User: The target is a DUF4258 domain-containing protein from Algoriphagus, numbered from 1 along the chain shown: MDFDFSIHSLEQMTSRGITNSQVIEVLKNPDQVIKESEVSDIEVYQSIFKNIQGGNYMIRVFVNRTKNPKLVVTVYKTTKVFKYWQNEGNL
The starting binder is a nanobody (VHH), numbered straight along its chain rather than by an antibody scheme: QVQLVESGGGLVQPGGSLRLSCVDSRSLDSDDEKNWYRQAPGKERELVAALRLLMSPKYADSVKGRFTISRDNAKNTVYLQMRDLKPEDTAVYYCNLEFPDFGLEDPWGQGTQVTVSS

This is the structural model for those sequences.
Amino acid sequence: MDFDFSIHSLEQMTSRGITNSQVIEVLKNPDQVIKESEVSDIEVYQSIFKNIQGGNYMIRVFVNRTKNPKLVVTVYKTTKVFKYWQNEGNL
Amino acid sequence: QVQLVESGGGLVQPGGSLRLSCVDSRSLDSDDEKNWYRQAPGKERELVAALRLLMSPKYADSVKGRFTISRDNAKNTVYLQMRDLKPEDTAVYYCNLEFPDFGLEDPWGQGTQVTVSS
């Protein structure tokens, strides 16, 4: 599955210290993919990572699925894992 | 550095309405998430409403259908429209920006008191 990157997403990866390999890992093996509905333009690919101190953080990759290839619109990381973790999205 | 100022709180009867405002002293970053939290006496601060990045707003179950979060970018302002207020909505309401980089501290306002008397 191929993805393009917007200029904004590349700038944000640099400014936020998020590596290409981290984003590729999230896109290939996401812990969760969140969408509001079957018709929503945006999907969020997200995964939990461990920081050096042993705590958890989440990388969230926002994808416009209406593009071909799908377009990464922006990326961010957060320690607020519980806020974004979807409890019912797993089977 | 970022200054958030809440206003619009007050005393209101059950069933009443209030609109809270939160003014950001600088231009809002499009990737920031904008949140309203509340804290009742002796309780932990809880999320009430969020303008999520590139997704529809999210609300706590206790306020769904009664509260609406919105923003006016020309005024650098985030709103919380509260309707059908109940005594359990009594709290200090805080706005907050969540920066999309966990290395930065999220700014918080000083809060505005909402009291629903019954």
Every structure and every outcome discussed here is computed by a model, and none has been checked in the laboratory. The first mutant is D31T/F102L. What do those two residues do before the swaps?

Reply: D31, in CDR1, hydrogen-bonds to the target's H8 and T74, packs against T74 and forms a salt bridge with the target's R16. F102, in CDR3, lies against the target's Y57, K77, T78 and T79. The double mutant ranks far worse, so the start remains the running best. The model gives no trustworthy placement for either new side chain. Threonine has no charge to pair with R16, and leucine lacks an aromatic ring; either loss could contribute, but the pair can't be separated.

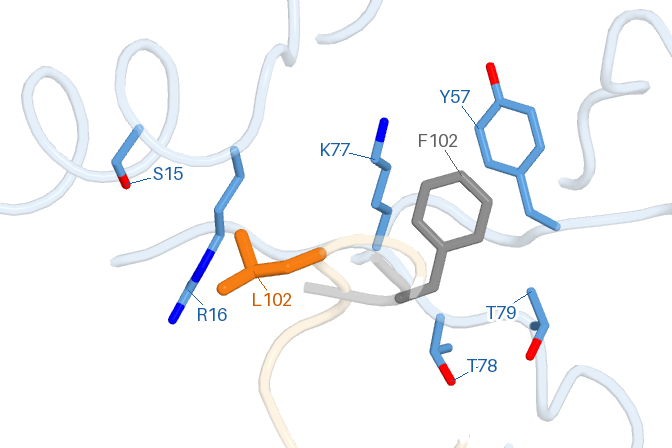
F102L in close-up, with the old side chain in gray, the new one in orange and the target's S15, R16, Y57, K77, T78 and T79 in blue. The close-ups each come from a single predicted structure, whose polar contacts are dashed; a bond that most other predictions lack is treated as absent in the text.

User: Next is L54K/P100Y, one swap in CDR2 and one in CDR3.

Reply: L54 is buried against the target's I42, F62 and V73, all hydrophobic. P100 touches the target's R16 and Y76. A large predicted loss follows, and neither swap is kept. No reliable contacts can be read for K54 or Y100. A charged lysine is probably a poor match for that greasy surface, though the tyrosine may share the blame.

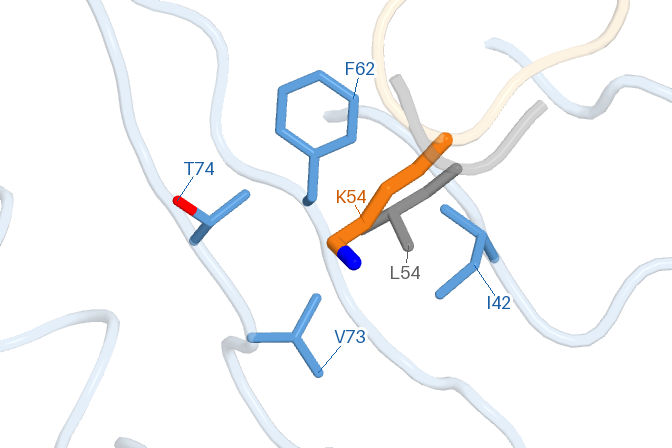
L54K beside the target's I42, F62, V73 and T74.

User: What about a single swap, M55H?

Reply: M55 is the CDR2 neighbor of L54, and in the starting model it packs only against the target's E36. The predicted effect is negative, so methionine stays. The model is unsure where H55 sits, so the contacts don't explain the drop. One plausible factor is that histidine is more polar than methionine, while I34 and V44 of the target are close by.

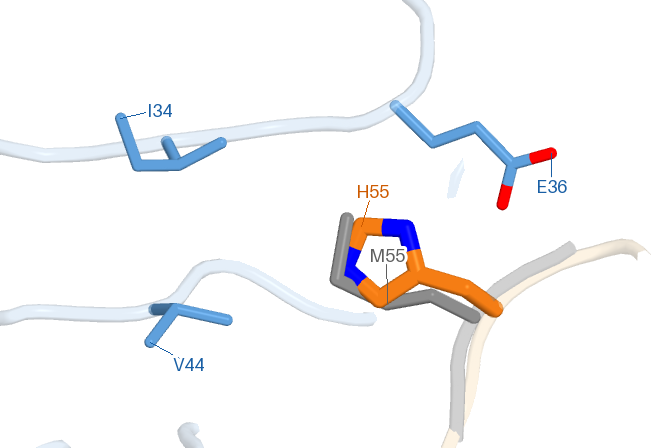
M55H with the target's I34, E36 and V44.

User: Then try lysine there, together with a longer acid in CDR3: M55K/D106E.

Reply: M55 still has its packing on the target's E36, and D106 forms a salt bridge with the target's K80. On paper, K55 could pair with E36, and E106 keeps its negative charge. Even so, the mutant is computed to be strongly unfavorable and is dropped. Neither new residue has a dependable pose. Lysine's charge may sit badly near the hydrophobic residues around E36, but D106E could also contribute.

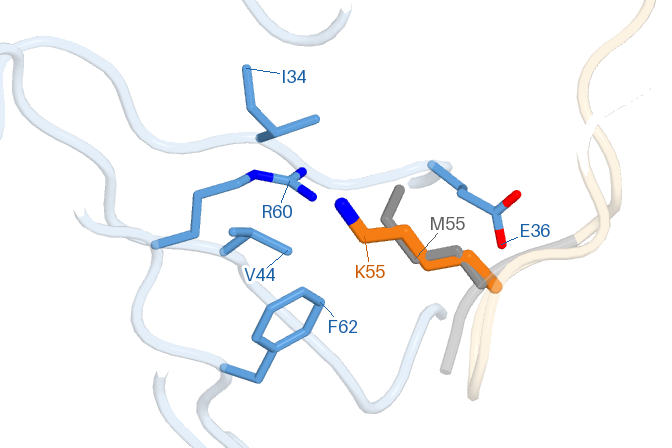
M55K, laid onto the earlier design's pose, with the target's I34, E36, V44, R60 and F62.

User: And an aromatic residue at the same place, M55F?

Reply: The residue being replaced is the same methionine, touching E36 alone. This mutant ranks better and becomes the running best, so F55 is carried forward. The phenylalanine keeps the contact with E36 and adds the target's I34, I42 and V44. The likely reason is a larger hydrophobic surface set against hydrophobic neighbors.

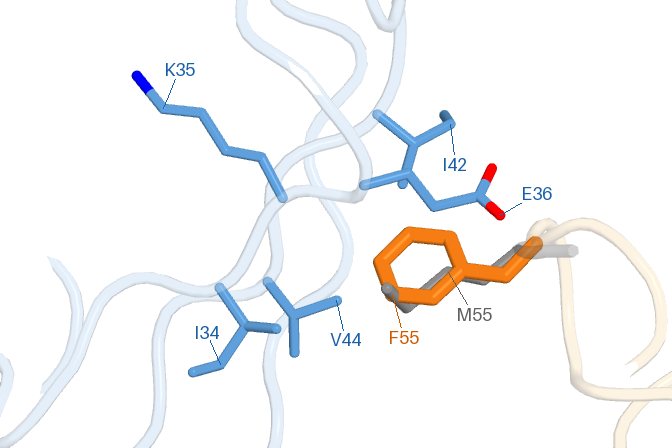
M55F with the target's I34, K35, E36, I42 and V44.

User: Does a bigger aromatic help in CDR3 as well, with F102W?

Reply: F102 packs on the target's Y57, K77, T78 and T79. The swap leaves the predicted ranking about level, so F102 stays in the running best. W102 still covers Y57, K77 and T79 but no longer touches T78. Both side chains are large and aromatic, which may be why the model sees little to choose between them here.

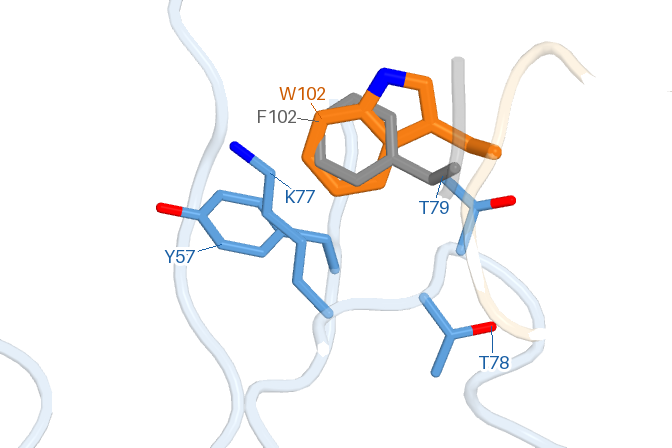
F102W with the target's Y57, K77, T78 and T79.

User: What does trimming a side chain do, as in L53V?

Reply: L53, in CDR2, packs against the target's F62 and Y76. Shortening it brings a predicted loss, and leucine is retained. V53 still meets F62 but loses Y76. The smaller side chain probably fills less of the space between those two aromatic residues.

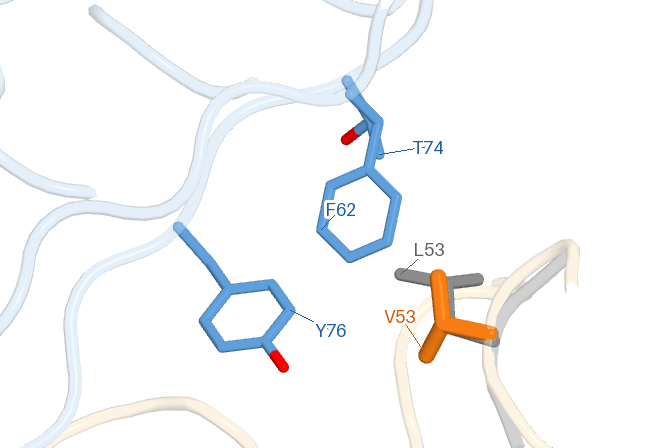
L53V with the target's F62, T74 and Y76.

User: The next mutant changes two CDR3 positions, P100A/D106S.

Reply: P100 packs on the target's R16 and Y76, while D106 holds a salt bridge with the target's K80. Serine can't keep that salt bridge, so something is given up. Yet the predicted gain is large, and both swaps enter the running best. A100 stays against Y76, and its backbone now hydrogen-bonds to R16. S106 has no lasting contact with the target. Nearby, F102 gains backbone pairing with K77 and T79 but loses its packing on T78 and T79. Alanine's backbone can hydrogen-bond in a way proline's can't, which may help, but the two swaps weren't separated.

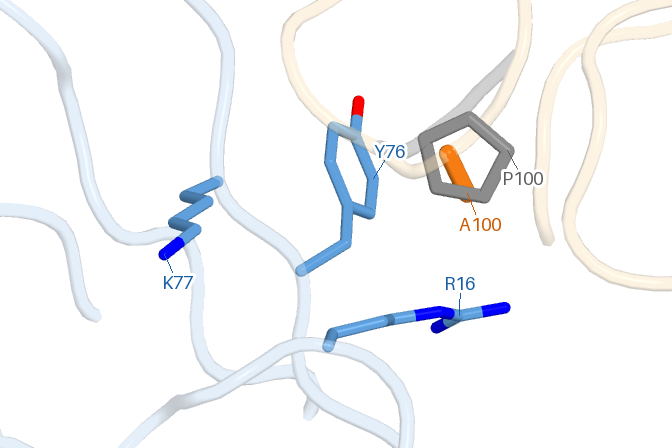
P100A with the target's R16, Y76 and K77.

User: Now F55Y/F102H, which makes both aromatic positions more polar.

Reply: F55 covers the target's I34, E36, I42 and V44. F102 packs on the target's K77 and bonds through its backbone to K77 and T79. The double mutant ranks far worse, and both phenylalanines stay. Neither replacement is placed with confidence. Tyrosine brings a hydroxyl to a largely hydrophobic patch and histidine has a smaller, more polar ring; either could hurt, and the result doesn't say which does.

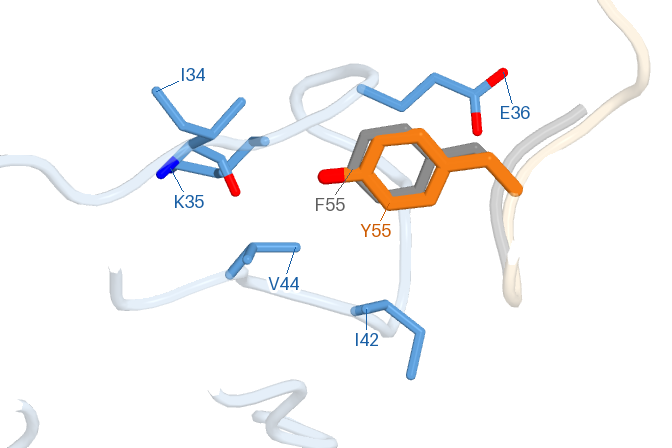
F55Y with the target's I34, K35, E36, I42 and V44.

User: Position 100 again, this time with a larger hydrophobic side chain: A100L.

Reply: A100 rests on the target's Y76 and makes a backbone hydrogen bond to the target's R16. The leucine is computed to be highly unfavorable, so alanine remains. L100 keeps Y76 but loses the backbone bond to R16. D101 picks up packing and a salt bridge with R16, while D31 loses its packing on H8, R16 and T74. The extra bulk probably disturbs a close fit, and the new salt bridge doesn't make up for it.

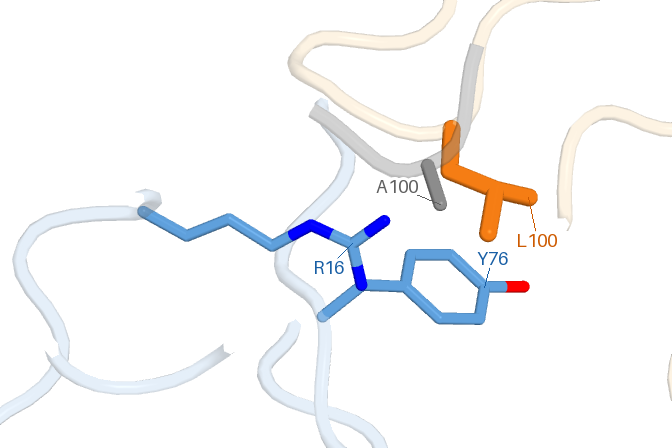
A100L with the target's R16 and Y76.

User: What if D31 becomes hydrophobic, D31L?

Reply: D31 forms a salt bridge with the target's R16, hydrogen-bonds to H8 and T74, and packs on all three. Removing it gives a large predicted loss, and the aspartate is kept. The model can't place L31 reliably. Leucine can neither pair with R16's positive charge nor hydrogen-bond through its side chain, which is the probable cause.

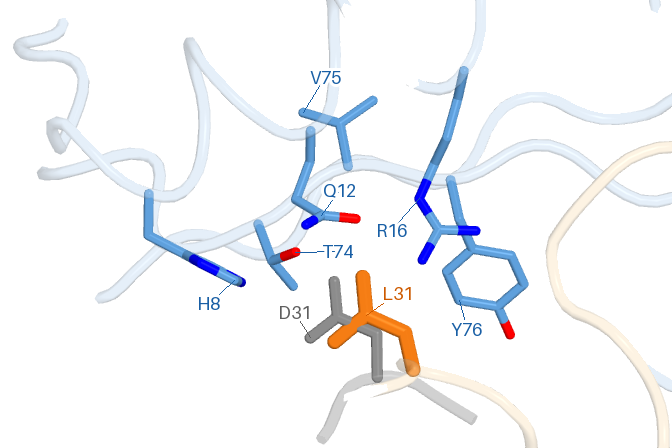
D31L with the target's H8, Q12, R16, T74, V75 and Y76.

User: Next is D101Y/F102W, two neighboring swaps in CDR3.

Reply: D101 only grazes the target's R16 and K77. F102 packs on K77 and bonds through its backbone to K77 and T79. The predicted effect is positive, and both swaps join the running best. Y101 now packs on R16. W102 lies against Y57, K77 and T79 and keeps backbone hydrogen bonds to K77 and T79, though E98 loses its salt bridge with K80. Two broad aromatic side chains may simply cover more of the target. F102W made little difference earlier, but in a different background, so Y101 can't claim the credit alone.

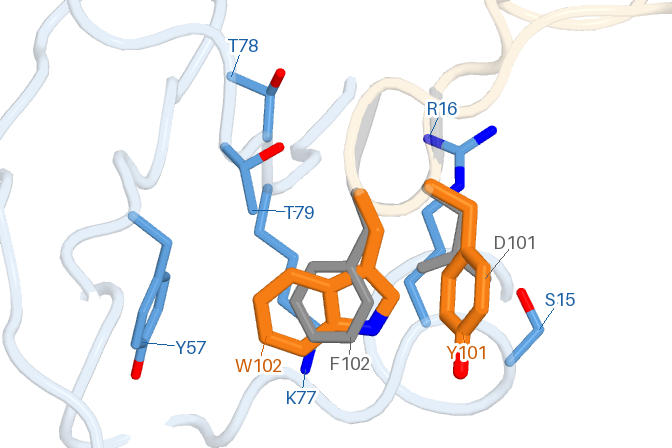
F102W and D101Y with the target's S15, R16, Y57, K77, T78 and T79.

User: How about reversing a charge and bringing proline back, E98R/A100P?

Reply: E98, in CDR3, packs on the target's K80, forms a salt bridge with K83 and hydrogen-bonds to Y84. A100 still has its packing on Y76 and its backbone bond to R16. This mutant falls far down the ranking and is discarded. Neither new residue has a clear position. Arginine would put a positive charge beside two lysines, a likely source of repulsion, but the proline could also matter.

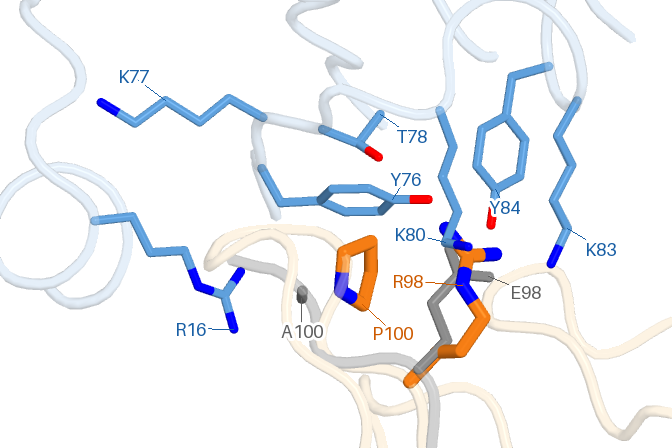
E98R and A100P, laid onto the earlier design's pose, with the target's R16, Y76, K77, T78, K80, K83 and Y84.

User: And E33M/A100Y?

Reply: E33, in CDR1, forms a salt bridge with the target's K83 and a hydrogen bond to Y84, while A100 has the contacts just described. The predicted loss is again large, and E33 and A100 both stay. The model offers no firm contacts for M33 or Y100. Methionine gives up the charge that pairs with K83, and tyrosine is much bulkier than alanine, so either swap could be responsible.

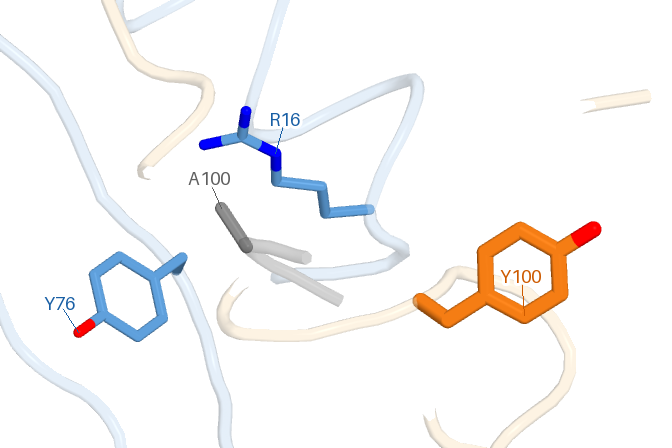
A100Y, laid onto the earlier design's pose, with the target's R16 and Y76.

User: Would a small acid suit that position better, A100D?

Reply: It would replace the same alanine, with its packing on Y76 and its backbone bond to R16. It ranks far worse, so A100 holds. D100 does find partners, hydrogen-bonding to the target's T79 and packing on K80, and Y101 gains a hydrogen bond to R16's backbone. But A100's own contacts disappear, along with D31's packing on R16, E98's hydrogen bond to Y84 and W102's backbone pairing with K77. Aspartate is larger and charged, and the model seems to shift the surrounding contacts to fit it.

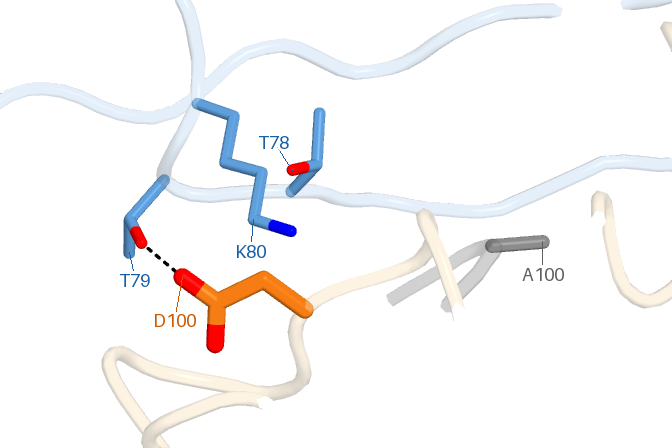
A100D, with the old binder laid onto the new pose, and the target's T78, T79 and K80.

User: Position 55 sits near an acid, so what about F55R?

Reply: F55 packs on the target's I34, E36, I42 and V44. An arginine might be expected to pair with E36, yet the swap is computed to be very unfavorable, and phenylalanine stays. No confident arrangement emerges for R55. Most of F55's neighbors are hydrophobic, so a charged side chain probably loses more there than one acid can return.

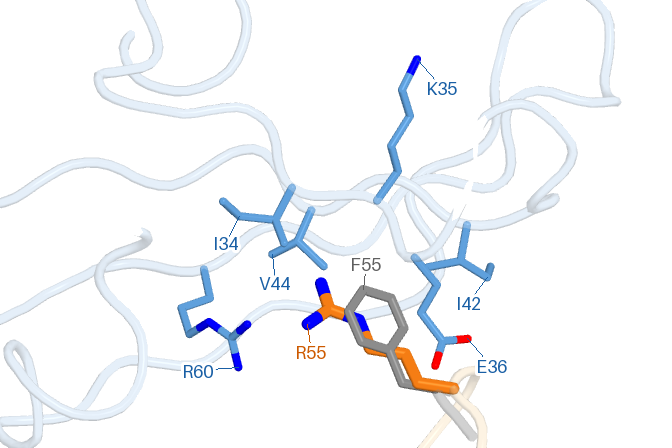
F55R, laid onto the earlier design's pose, with the target's I34, K35, E36, I42, V44 and R60.

User: Then R52I/Y101R, one swap in CDR2 and one in CDR3.

Reply: R52 forms a salt bridge with the target's E36, and Y101 packs on the target's R16. The mutant has a strongly negative predicted effect, and neither swap survives. Both new side chains lack a reliable pose. Isoleucine can't pair with E36, and an arginine at 101 would face another arginine. Both are reasonable suspects, but they were tried only together.

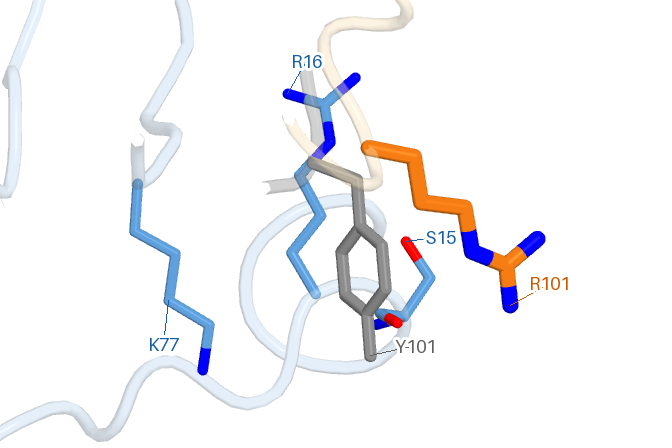
Y101R, laid onto the earlier design's pose, with the target's S15, R16 and K77.

User: What about E33Y/L54H?

Reply: E33 has its salt bridge with the target's K83 and hydrogen bond to Y84; L54 is packed against I42, F62 and V73. A steep predicted loss rules the pair out. Neither Y33 nor H54 can be placed with any certainty. Tyrosine lacks glutamate's negative charge, and histidine is more polar than the leucine it replaces, so both contact sites may suffer.

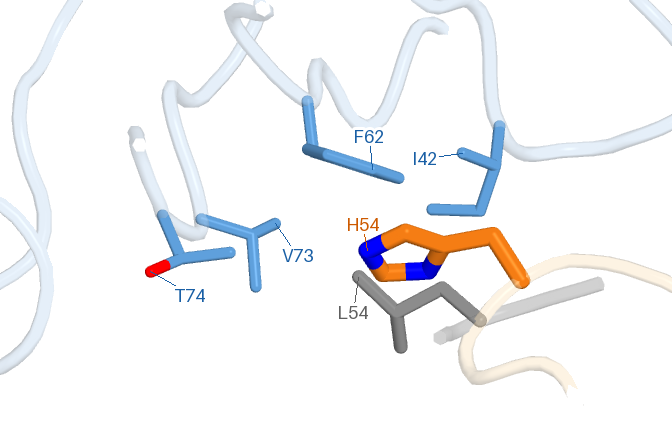
L54H, laid onto the earlier design's pose, with the target's I42, F62, V73 and T74.

User: And filling in a glycine, G103Y?

Reply: G103 makes only glancing contact with the target's K77, T78, T79 and K80. The tyrosine ranks far worse, and the glycine stays. Y103 finds no lasting contact of its own. E98 regains a salt bridge with K80, but W102 loses its backbone hydrogen bonds to K77 and T79, and E105 loses its packing on K80. Glycine's lack of a side chain probably lets this stretch lie close to the target.

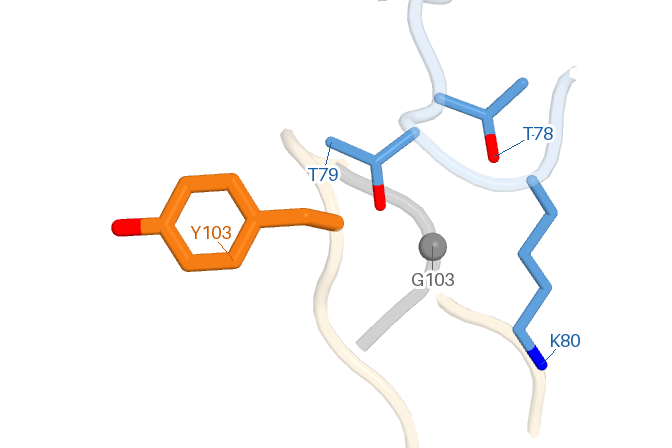
G103Y with the target's T78, T79 and K80.

User: Which design is the overall best, and how does it differ from the start?

Reply: It is the running best since D101Y/F102W. It carries M55F, P100A, D101Y, F102W and D106S, and is predicted to be far better than the start.
Its sequence is: QVQLVESGGGLVQPGGSLRLSCVDSRSLDSDDEKNWYRQAPGKERELVAALRLLFSPKYADSVKGRFTISRDNAKNTVYLQMRDLKPEDTAVYYCNLEFAYWGLESPWGQGTQVTVSS

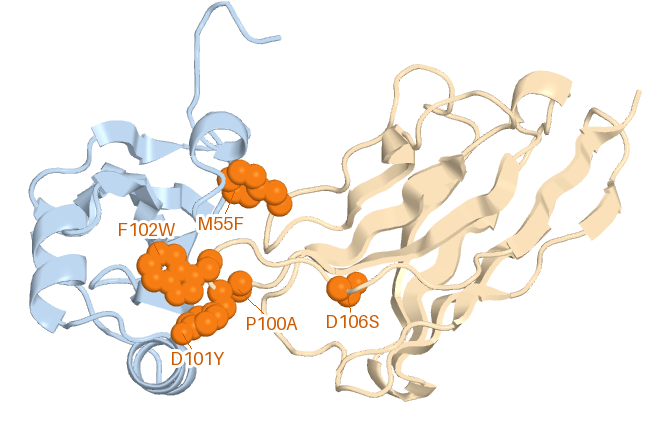
The whole final complex, with the target in pale blue, the binder in pale orange and the side chains that differ from the start as orange spheres.

User: So what does this target want from a binder?

Reply: The predictions favor hydrophobic CDR2 side chains over the patch formed by the target's I34, I42, V44, F62, V73 and Y76. Position 55 does best with phenylalanine: histidine and arginine each fail alone, while lysine and tyrosine fail only in company. Leucine suits 53 better than valine. It also looks right at 54, although lysine and histidine there were tried only alongside other swaps.

Around that patch, charges should be complementary. D31 is well supported opposite the target's R16, since leucine alone costs a great deal. E33 and E98 face K83, and R52 faces E36; keeping those charges looks sensible, but each was changed only in a pair.

In CDR3, small side chains are favored at two places. Alanine at 100 beats leucine and aspartate in direct comparisons, and G103 shouldn't be filled with tyrosine. Next to A100, aromatic residues at 101 and 102 are favored as a pair, over R16 and over Y57, K77 and T79. At 106, the salt bridge to K80 appears dispensable, at least when P100A comes with its loss.

What to avoid, then, is charge in the hydrophobic patch, bulk at 100 or 103, and, more tentatively, positive charge at 98 or 101, where the target is already positive.